# Notebook: fitting a nanobody to a strand edge and a polar loop

The target is a DUF5659 domain-containing protein from Bacteroidota, possibly one domain of a longer chain. The binder is a nanobody, numbered sequentially along the chain shown. No experiments were run: the structures and the effects on binding are all computational predictions.

Target sequence: MKKFELVIGSPTDYEELVVYIRLDDINICLIQKEEGINRIKIEFFNEKEITLYLEEFLDVLSKAKNELLK

Starting nanobody: QVQLQESGGGLVQAGGSLTLSCAVSGLVQSLLALGWFRQAPGKEREFVAAIYMLRGRTYYTDSVKGRFTISRDNAKNTVFLQMNSLKPEDTAVYYCAALRNFDLRGEEKSEYYNYWGQGTQVTVSS

Predicted complex (target, then binder):
């Protein structure tokens, strides 16, 4: 069964915490708010092609944003 | 399941150079950072350098800045530590390590690295 995982991190590259999104132990992307809460950005790990179910990814992005803004 | 194997250690005179390599295999796409640590006899393991997997940004402990360079060959899943202007104080066992999870700013904290190589000895003679 495929499982998304959220990982809260503070890599030194970023001034604020970021939220990594992982699927089945593979890093997909992170979200960050370096330019403010109205300009949240997503950064992809461009390691290989990925295919995602739209509704599952929208759901995980919503959860990741909630974690980012706590 | 990530395996790390270091190579390239040895004996070198002060002022010399040496390149360490770390072959990374297994679930490499789960990693957030790769790093080098070192441990001198009778001392605690200390951070040397790290490279982030997403942006490739690099970080160094102050004592090696300007002398050491960490880099990565993405095609071969290999991490390098180029060590120049070596000093006797750089003598240590050097460990390659891989970070999968943060809790805080973790690139310098060995306790956050999940996978470790067996180490390679670097000896710098006067």

The site poses a mixed chemical problem. One part is strand, where target Arg22, Ile26 and Asn27 offer backbone hydrogen bonds beside the charged Asp25. Another is the loop from Ser10 to Glu15, rich in polar groups. Between them lie greasy Leu30 and Phe45, with acidic Glu43 close by. In the starting model, CDR1 runs along the strand, CDR2 covers Asp13, Glu43 and Phe45, and CDR3 reaches from Arg22 to the loop. A binder must satisfy charge and backbone polarity while still burying some hydrophobic surface.

Each mutant is compared with the parent sequence, meaning the best design so far.

## 1. Y59F and R105G

This mutant combines Y59F in CDR2 with R105G in CDR3, and is predicted to be neutral. The parent sequence stays. Binder Tyr59 touches target Thr12 and hydrogen-bonds to Asp13; Phe59 keeps only the Thr12 contact, having no hydroxyl. Arg105 packs against Ser10 and bonds to its backbone, whereas Gly105 has no side chain to do either. Binder Leu32 gains contact with Phe45, which may offset part of the loss.

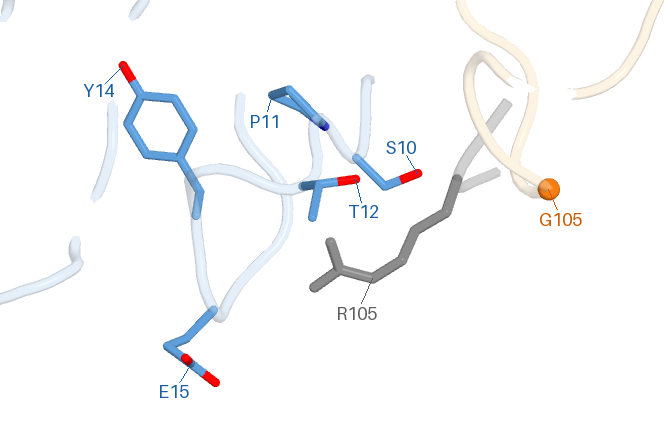
Close-up of R105G near target Ser10, Pro11, Thr12, Tyr14 and Glu15, with the old side chain gray, the new one orange and the target's residues blue. In every panel, a dashed line is a polar contact in that particular model; only those that persist from model to model count as bonds in the text.

## 2. S30V and F102M

S30V in CDR1 joins F102M in CDR3; the pair is predicted to be deleterious, and the parent sequence stays. Ser30 lies against target Asp25, and its backbone hydrogen-bonds to Arg22 and Asn27. Phe102 makes only light contact with Val7 and Ile8. The mutant's pose is too uncertain to show what replaces these contacts. Valine's greasy side chain may suit the neighborhood of a charged aspartate poorly, but the two substitutions are not separated.

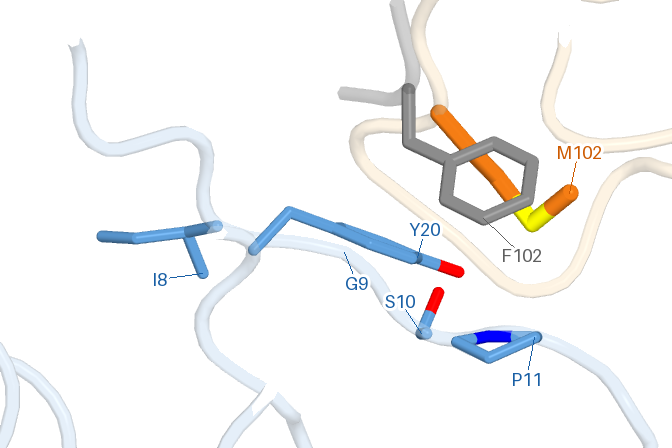
Close-up of F102M with target Ile8, Gly9, Ser10, Pro11 and Tyr20.

## 3. R55K

The single substitution R55K, in CDR2, is predicted to be harmless, with no gain to carry forward. Arg55 contacts target Asp13 and Tyr14, hydrogen-bonds to Tyr14 and forms a salt bridge with Glu43. Lys55 retains only a faint contact with Glu43. Keeping a positive charge near this acid may help the mutant hold level despite the thinner set of contacts.

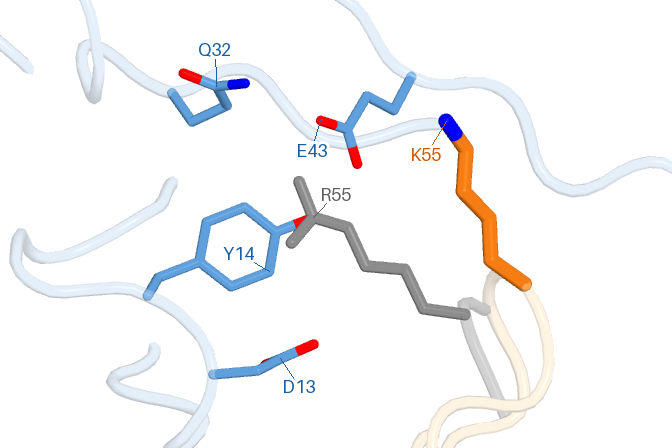
Close-up of R55K with target Asp13, Tyr14, Gln32 and Glu43.

## 4. S30L and R55L

Here S30L in CDR1 accompanies R55L in CDR2. The mutant is predicted to be strongly deleterious, so the parent sequence stays. Ser30 supplies the backbone bonds to Arg22 and Asn27, while Arg55 pairs with Glu43 and Tyr14. No reliable pose shows what the leucines do instead. Two polar side chains become greasy beside acidic target residues, a plausible source of harm, though the blame cannot be divided between them.

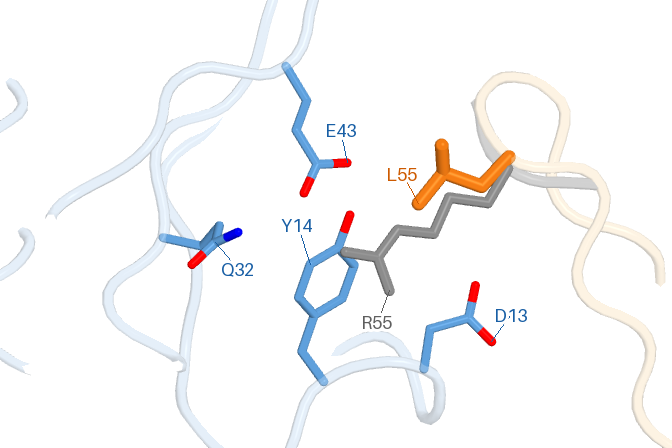
Close-up of R55L, laid onto the earlier design's pose, with target Asp13, Tyr14, Gln32 and Glu43.

## 5. S30Y and F102S

The next mutant pairs S30Y in CDR1 with F102S in CDR3 and is predicted to be strongly harmful. It is not kept. Ser30 is a small residue against Asp25; tyrosine is far larger and may not fit while the backbone keeps its bonds to Arg22 and Asn27. Phe102 had little contact with Val7 and Ile8 to lose. The model does not settle on a clear arrangement, so this reading remains tentative.

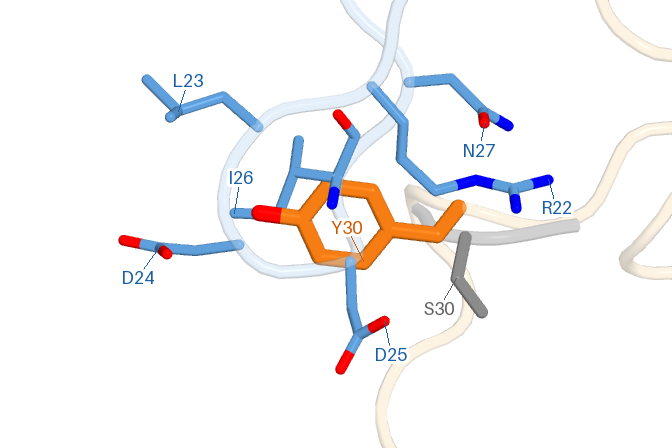
Close-up of S30Y, laid onto the earlier design's pose, with target Arg22, Leu23, Asp24, Asp25, Ile26 and Asn27.

## 6. L31E

L31E changes one CDR1 residue and is predicted to be strongly deleterious; the parent sequence stays. Leu31 contributes a backbone hydrogen bond to target Asn27, with no notable contact from its side chain. The new contacts cannot be read with confidence. Because this is a single substitution, the harm belongs to it. A likely reason is that glutamate brings negative charge to a loop that already lies against Asp25.

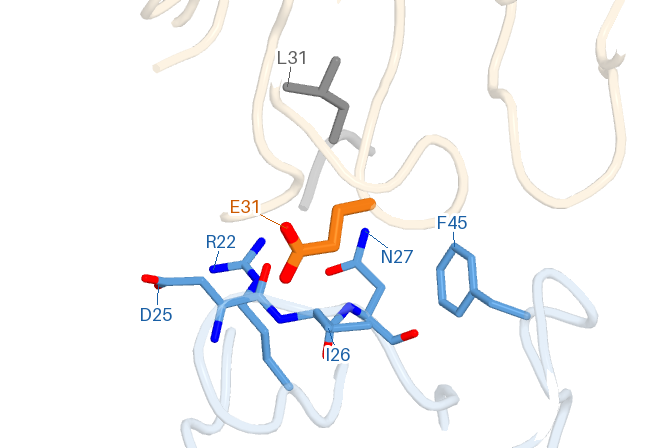
Close-up of L31E, laid onto the earlier design's pose, with target Arg22, Asp25, Ile26, Asn27 and Phe45.

## 7. S30T and R100I

S30T in CDR1 and R100I in CDR3 together are predicted to be strongly harmful, and neither is carried forward. Arg100 forms salt bridges with target Glu5 and Asp25, and its backbone bonds to Arg22, although its own charge sits close to that like-charged residue. Isoleucine cannot form salt bridges, which may account for much of the damage. Threonine is a milder change, but its share is unknown, and the mutant's pose is unclear.

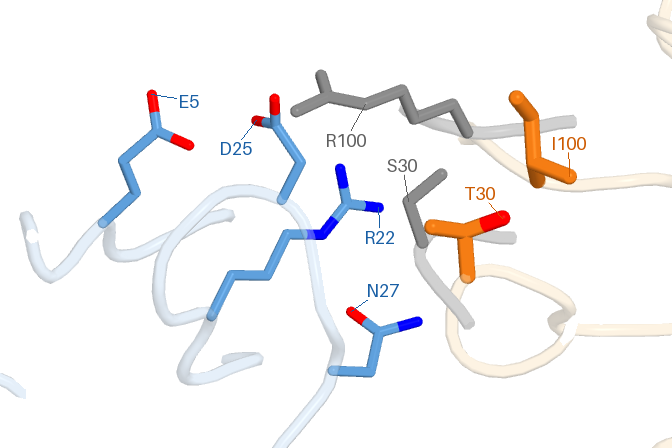
Close-up of R100I and S30T with target Glu5, Arg22, Asp25 and Asn27.

## 8. Y52I and Y59K

Both substitutions, Y52I and Y59K, fall in CDR2, and the mutant is predicted to be neutral. The parent sequence stays. Tyr52 touches Pro11 and Asp13 and hydrogen-bonds to the backbone of Thr12; Ile52 keeps only Asp13. Lys59 still packs against Thr12 but loses Tyr59's bonds to Asp13. In return, Leu54 reaches Glu43 and Phe44, and Glu107 bonds to Thr12's backbone. These gains may balance the losses.

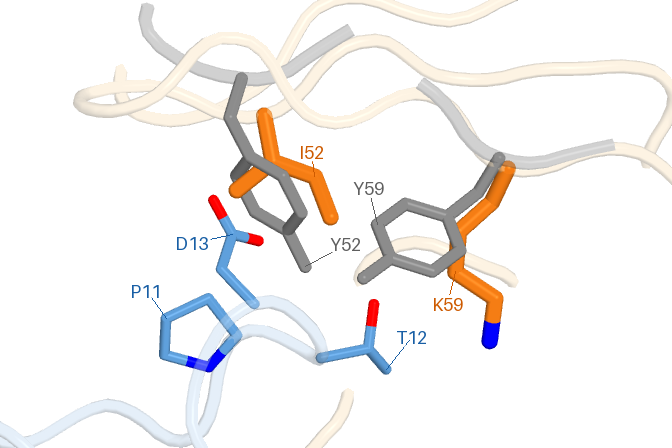
Close-up of Y52I and Y59K with target Pro11, Thr12 and Asp13.

## 9. L54F and R57K

L54F and R57K, again both in CDR2, give a mutant predicted to be deleterious, so nothing changes in the parent sequence. Leu54 packs against target Leu30 and Phe45, and Arg57 lies against Asp13. Lysine preserves the positive charge, while phenylalanine enlarges a side chain already in hydrophobic contact. Crowding at position 54 is therefore one possible cause, but the pose is unreliable and the pair is not resolved.

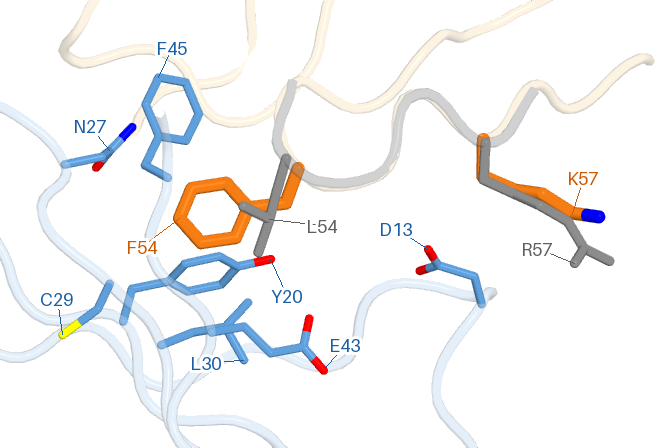
Close-up of L54F and R57K with target Asp13, Tyr20, Asn27, Cys29, Leu30, Glu43 and Phe45.

## 10. R55Y

R55Y, a lone CDR2 substitution, is predicted to be neutral and is not adopted. Tyr55 gives up Arg55's salt bridge with Glu43 and its contacts with Asp13 and Tyr14, but packs against Glu43 and hydrogen-bonds to it. Elsewhere, Phe102 gains contact with Ile8 and Asn101 loses its bond to Arg22. Tyrosine's ring and hydroxyl can apparently stand in for the charge.

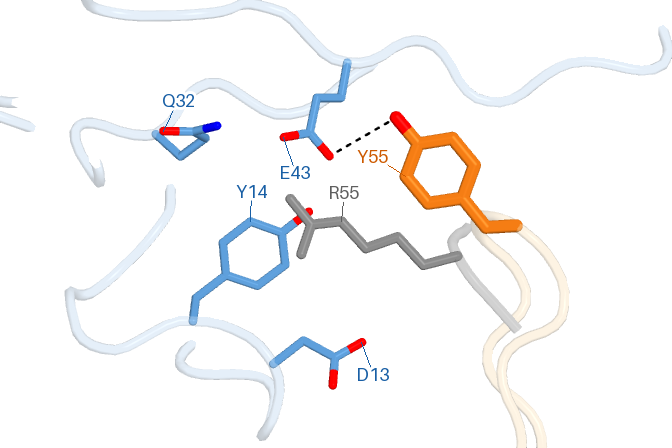
Close-up of R55Y with target Asp13, Tyr14, Gln32 and Glu43.

## 11. Q29W and L54F

With Q29W in CDR1 and L54F in CDR2, the mutant is predicted to be harmful, and the parent sequence stays. Gln29 pairs backbone to backbone with target Asn27 and rests against Ile26 and Lys48. Leu54 packs against Leu30 and Phe45. Both replacements are bulky aromatics, so poor fit is a reasonable suspicion; the uncertain pose cannot show where it arises.

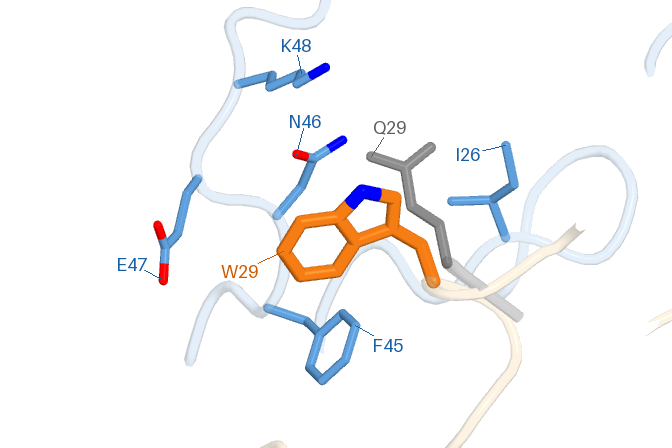
Close-up of Q29W with target Ile26, Phe45, Asn46, Glu47 and Lys48.

## 12. R57K and F102I

R57K in CDR2 and F102I in CDR3 form a mutant predicted to be beneficial, and it becomes the new parent sequence. Lys57 keeps Arg57's contact with Asp13. Phe102 had only grazed Val7 and Ile8, whereas Ile102 packs against Pro11. Leu32 also gains Phe45, and Arg105 shifts its packing from Ser10 to Thr12. A compact greasy side chain may suit Pro11 better, though the two substitutions share the credit.

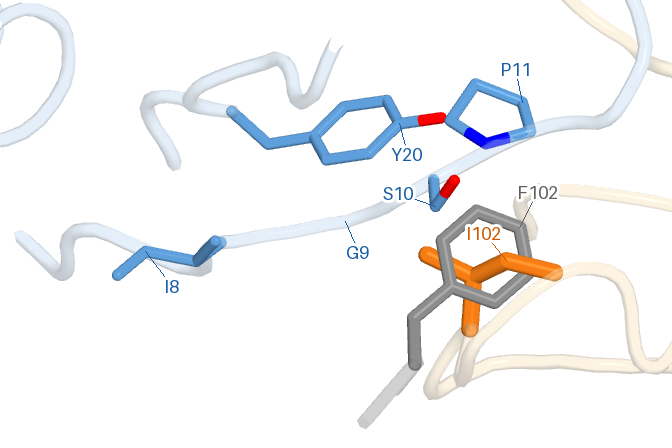
Close-up of F102I with target Ile8, Gly9, Ser10, Pro11 and Tyr20.

## 13. S30G and L104F

On the new parent sequence, S30G in CDR1 is tested with L104F in CDR3. The mutant is predicted to be strongly deleterious and is dropped. Ser30 now bonds through its backbone to Asn27 alone, and Leu104 only brushes Ser10. Glycine could loosen the CDR1 backbone that makes this bond, while phenylalanine adds bulk in CDR3. Without a dependable pose, neither explanation can be preferred.

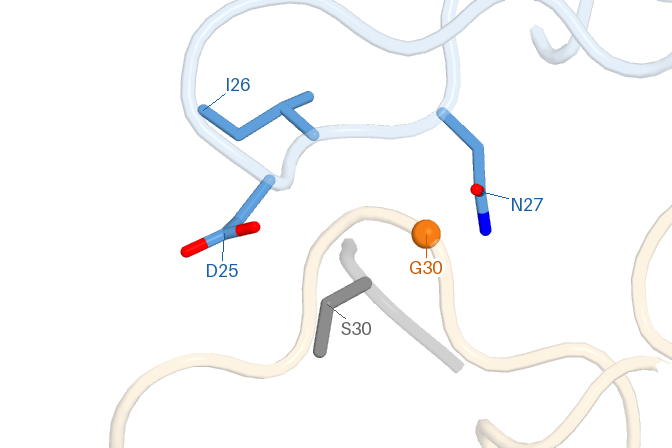
Close-up of S30G, laid onto the earlier design's pose, with target Asp25, Ile26 and Asn27.

## 14. Y52L

Y52L is a single CDR2 substitution, predicted to be strongly beneficial, and it joins the parent sequence. Tyr52 packs against Pro11; Leu52 touches Asp13 instead. The larger change is in CDR3: Leu104 gains a backbone bond to Ser10, and the side chains of Arg105 and Glu107 bond to the backbones of Pro11 and Thr12. The smaller leucine may leave room for CDR3 to settle closer to the loop.

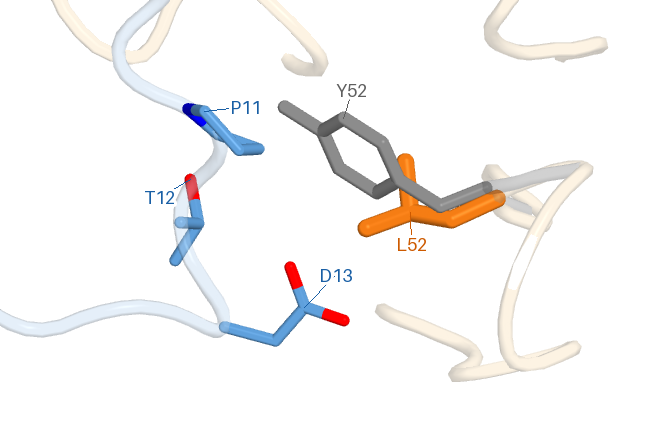
Close-up of Y52L with target Pro11, Thr12 and Asp13.

## 15. R55F and L104D

The mutant with R55F in CDR2 and L104D in CDR3 is predicted to be beneficial and becomes the parent sequence. Phe55 packs against Glu43 but abandons Arg55's salt bridge there and its bonds to Asp13 and Tyr14. Asp104 keeps the backbone bond to Ser10. Around them, Met53 gains Phe45 and Lys57 forms a salt bridge with Asp13, while Leu52 loses its Asp13 contact and Arg105 its bond to Glu15's backbone. Removing Arg55 may free Asp13 to pair with Lys57, but the effects of the two substitutions are not isolated.

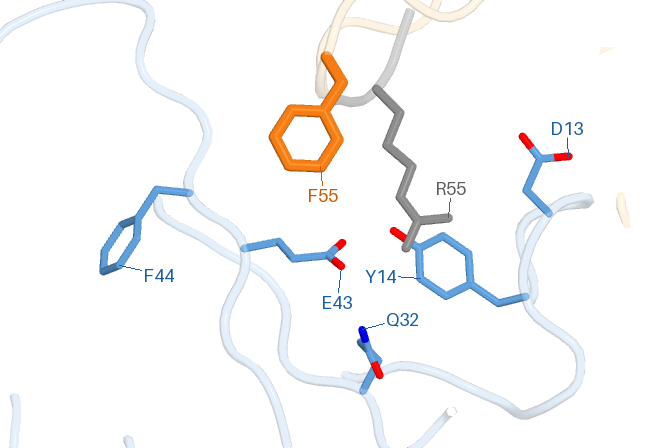
Close-up of R55F with target Asp13, Tyr14, Gln32, Glu43 and Phe44.

## 16. Y59M and E107D

Y59M in CDR2 and E107D in CDR3 give a mutant predicted to be strongly harmful; the parent sequence stays. Met59 keeps Thr12 but cannot make Tyr59's hydrogen bond to Asp13. Asp107, one carbon shorter than glutamate, holds its bonds to Thr12 yet loses contact with Pro11. These modest losses do not fully explain so large a predicted drop.

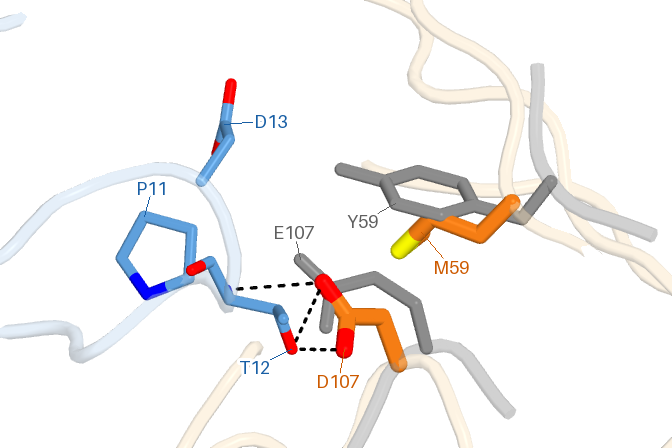
Close-up of E107D and Y59M with target Pro11, Thr12 and Asp13.

## 17. M53L and D103E

M53L in CDR2 with D103E in CDR3 is predicted to be harmless, and the parent sequence is retained. Leu53 packs against Phe45 just as Met53 does. Asp103 lightly touches Ile8 and Ser10; Glu103 keeps only the Ser10 touch. Both substitutions conserve character, one hydrophobic and the other acidic, which fits the lack of change.

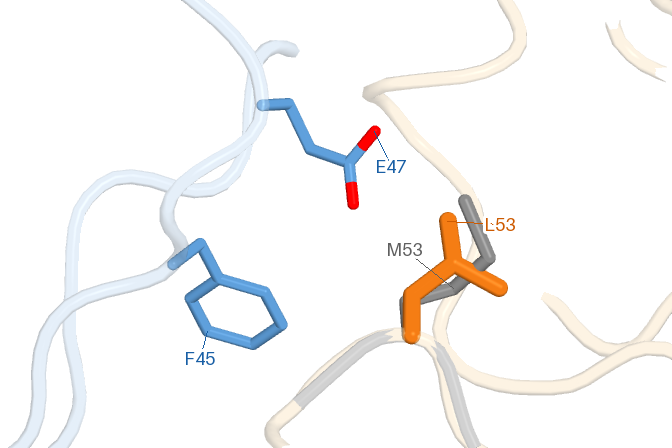
Close-up of M53L with target Phe45 and Glu47.

## 18. S30P and N101D

S30P in CDR1 and N101D in CDR3 make a mutant predicted to be strongly deleterious, and neither is kept. Ser30 touches Asp25 and bonds through its backbone to Asn27; Asn101 hydrogen-bonds to Arg22. Proline's rigid ring may disturb the CDR1 backbone. The mutant's contacts cannot be read reliably, so the contribution of N101D stays open.

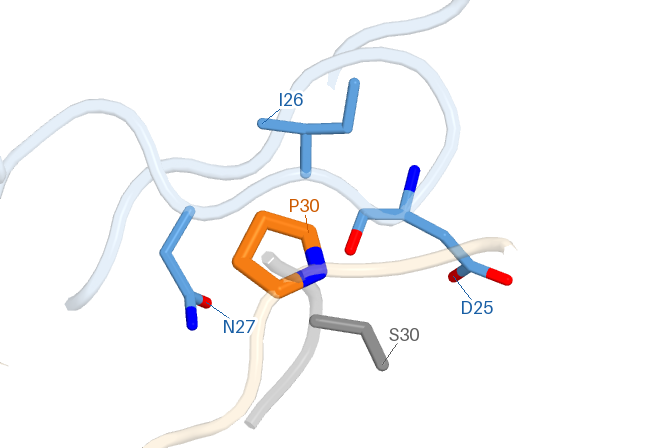
Close-up of S30P, laid onto the earlier design's pose, with target Asp25, Ile26 and Asn27.

## The best design and what the target wants

The best design is the mutant from section 15, carrying Y52L, R55F, R57K, F102I and L104D. It is predicted to bind far better than the starting nanobody.

Final nanobody: QVQLQESGGGLVQAGGSLTLSCAVSGLVQSLLALGWFRQAPGKEREFVAAILMLFGKTYYTDSVKGRFTISRDNAKNTVFLQMNSLKPEDTAVYYCAALRNIDDRGEEKSEYYNYWGQGTQVTVSS

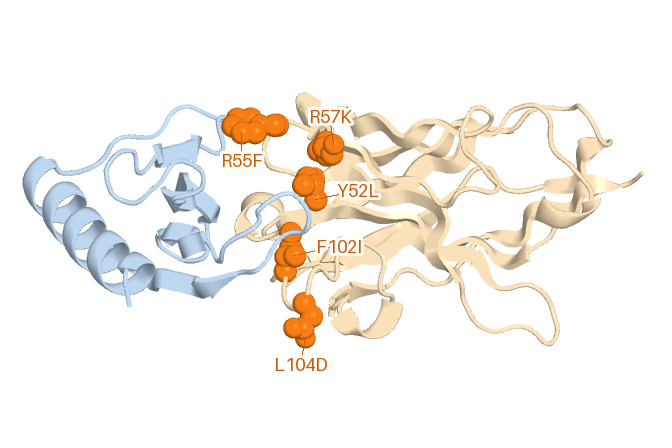
The whole final complex, with the target pale blue, the binder pale orange and the side chains that differ from the start shown as orange spheres.

The predictions favor a CDR1 that keeps its backbone bonded to target Asn27. Ser30 is best left alone: valine, leucine, tyrosine, threonine, glycine and proline all appear in harmful mutants, though always with a second substitution. Glutamate at position 31 is harmful by itself, so added negative charge near Asp25 looks unwise. Arg100 in CDR3, by contrast, offers Asp25 a matching positive charge, and the one mutant lacking it fares badly, though S30T is also present.

In CDR2, position 52 favors leucine over tyrosine, the clearest single gain. Position 54 wants a side chain that packs against Leu30 and Phe45; leucine does so, while phenylalanine appears only in harmful pairs. Position 55 is tolerant: lysine and tyrosine are neutral alone, and phenylalanine belongs to a beneficial pair. At position 57, lysine can answer Asp13. Position 53 needs a hydrophobic side chain for Phe45, and either methionine or leucine serves.

Against the Ser10 to Glu15 loop, CDR3 favors compact isoleucine at 102 to meet Pro11, and polar or charged side chains at 105 and 107 that can bond to the loop's backbone. Tyr59 supports this region through Asp13, but its importance is unsettled, since its replacements are neutral in two early pairs and harmful in a later one. The general advice is to protect the CDR1 backbone, match the target's acids with positive charge, and avoid extra bulk where the fit is already close.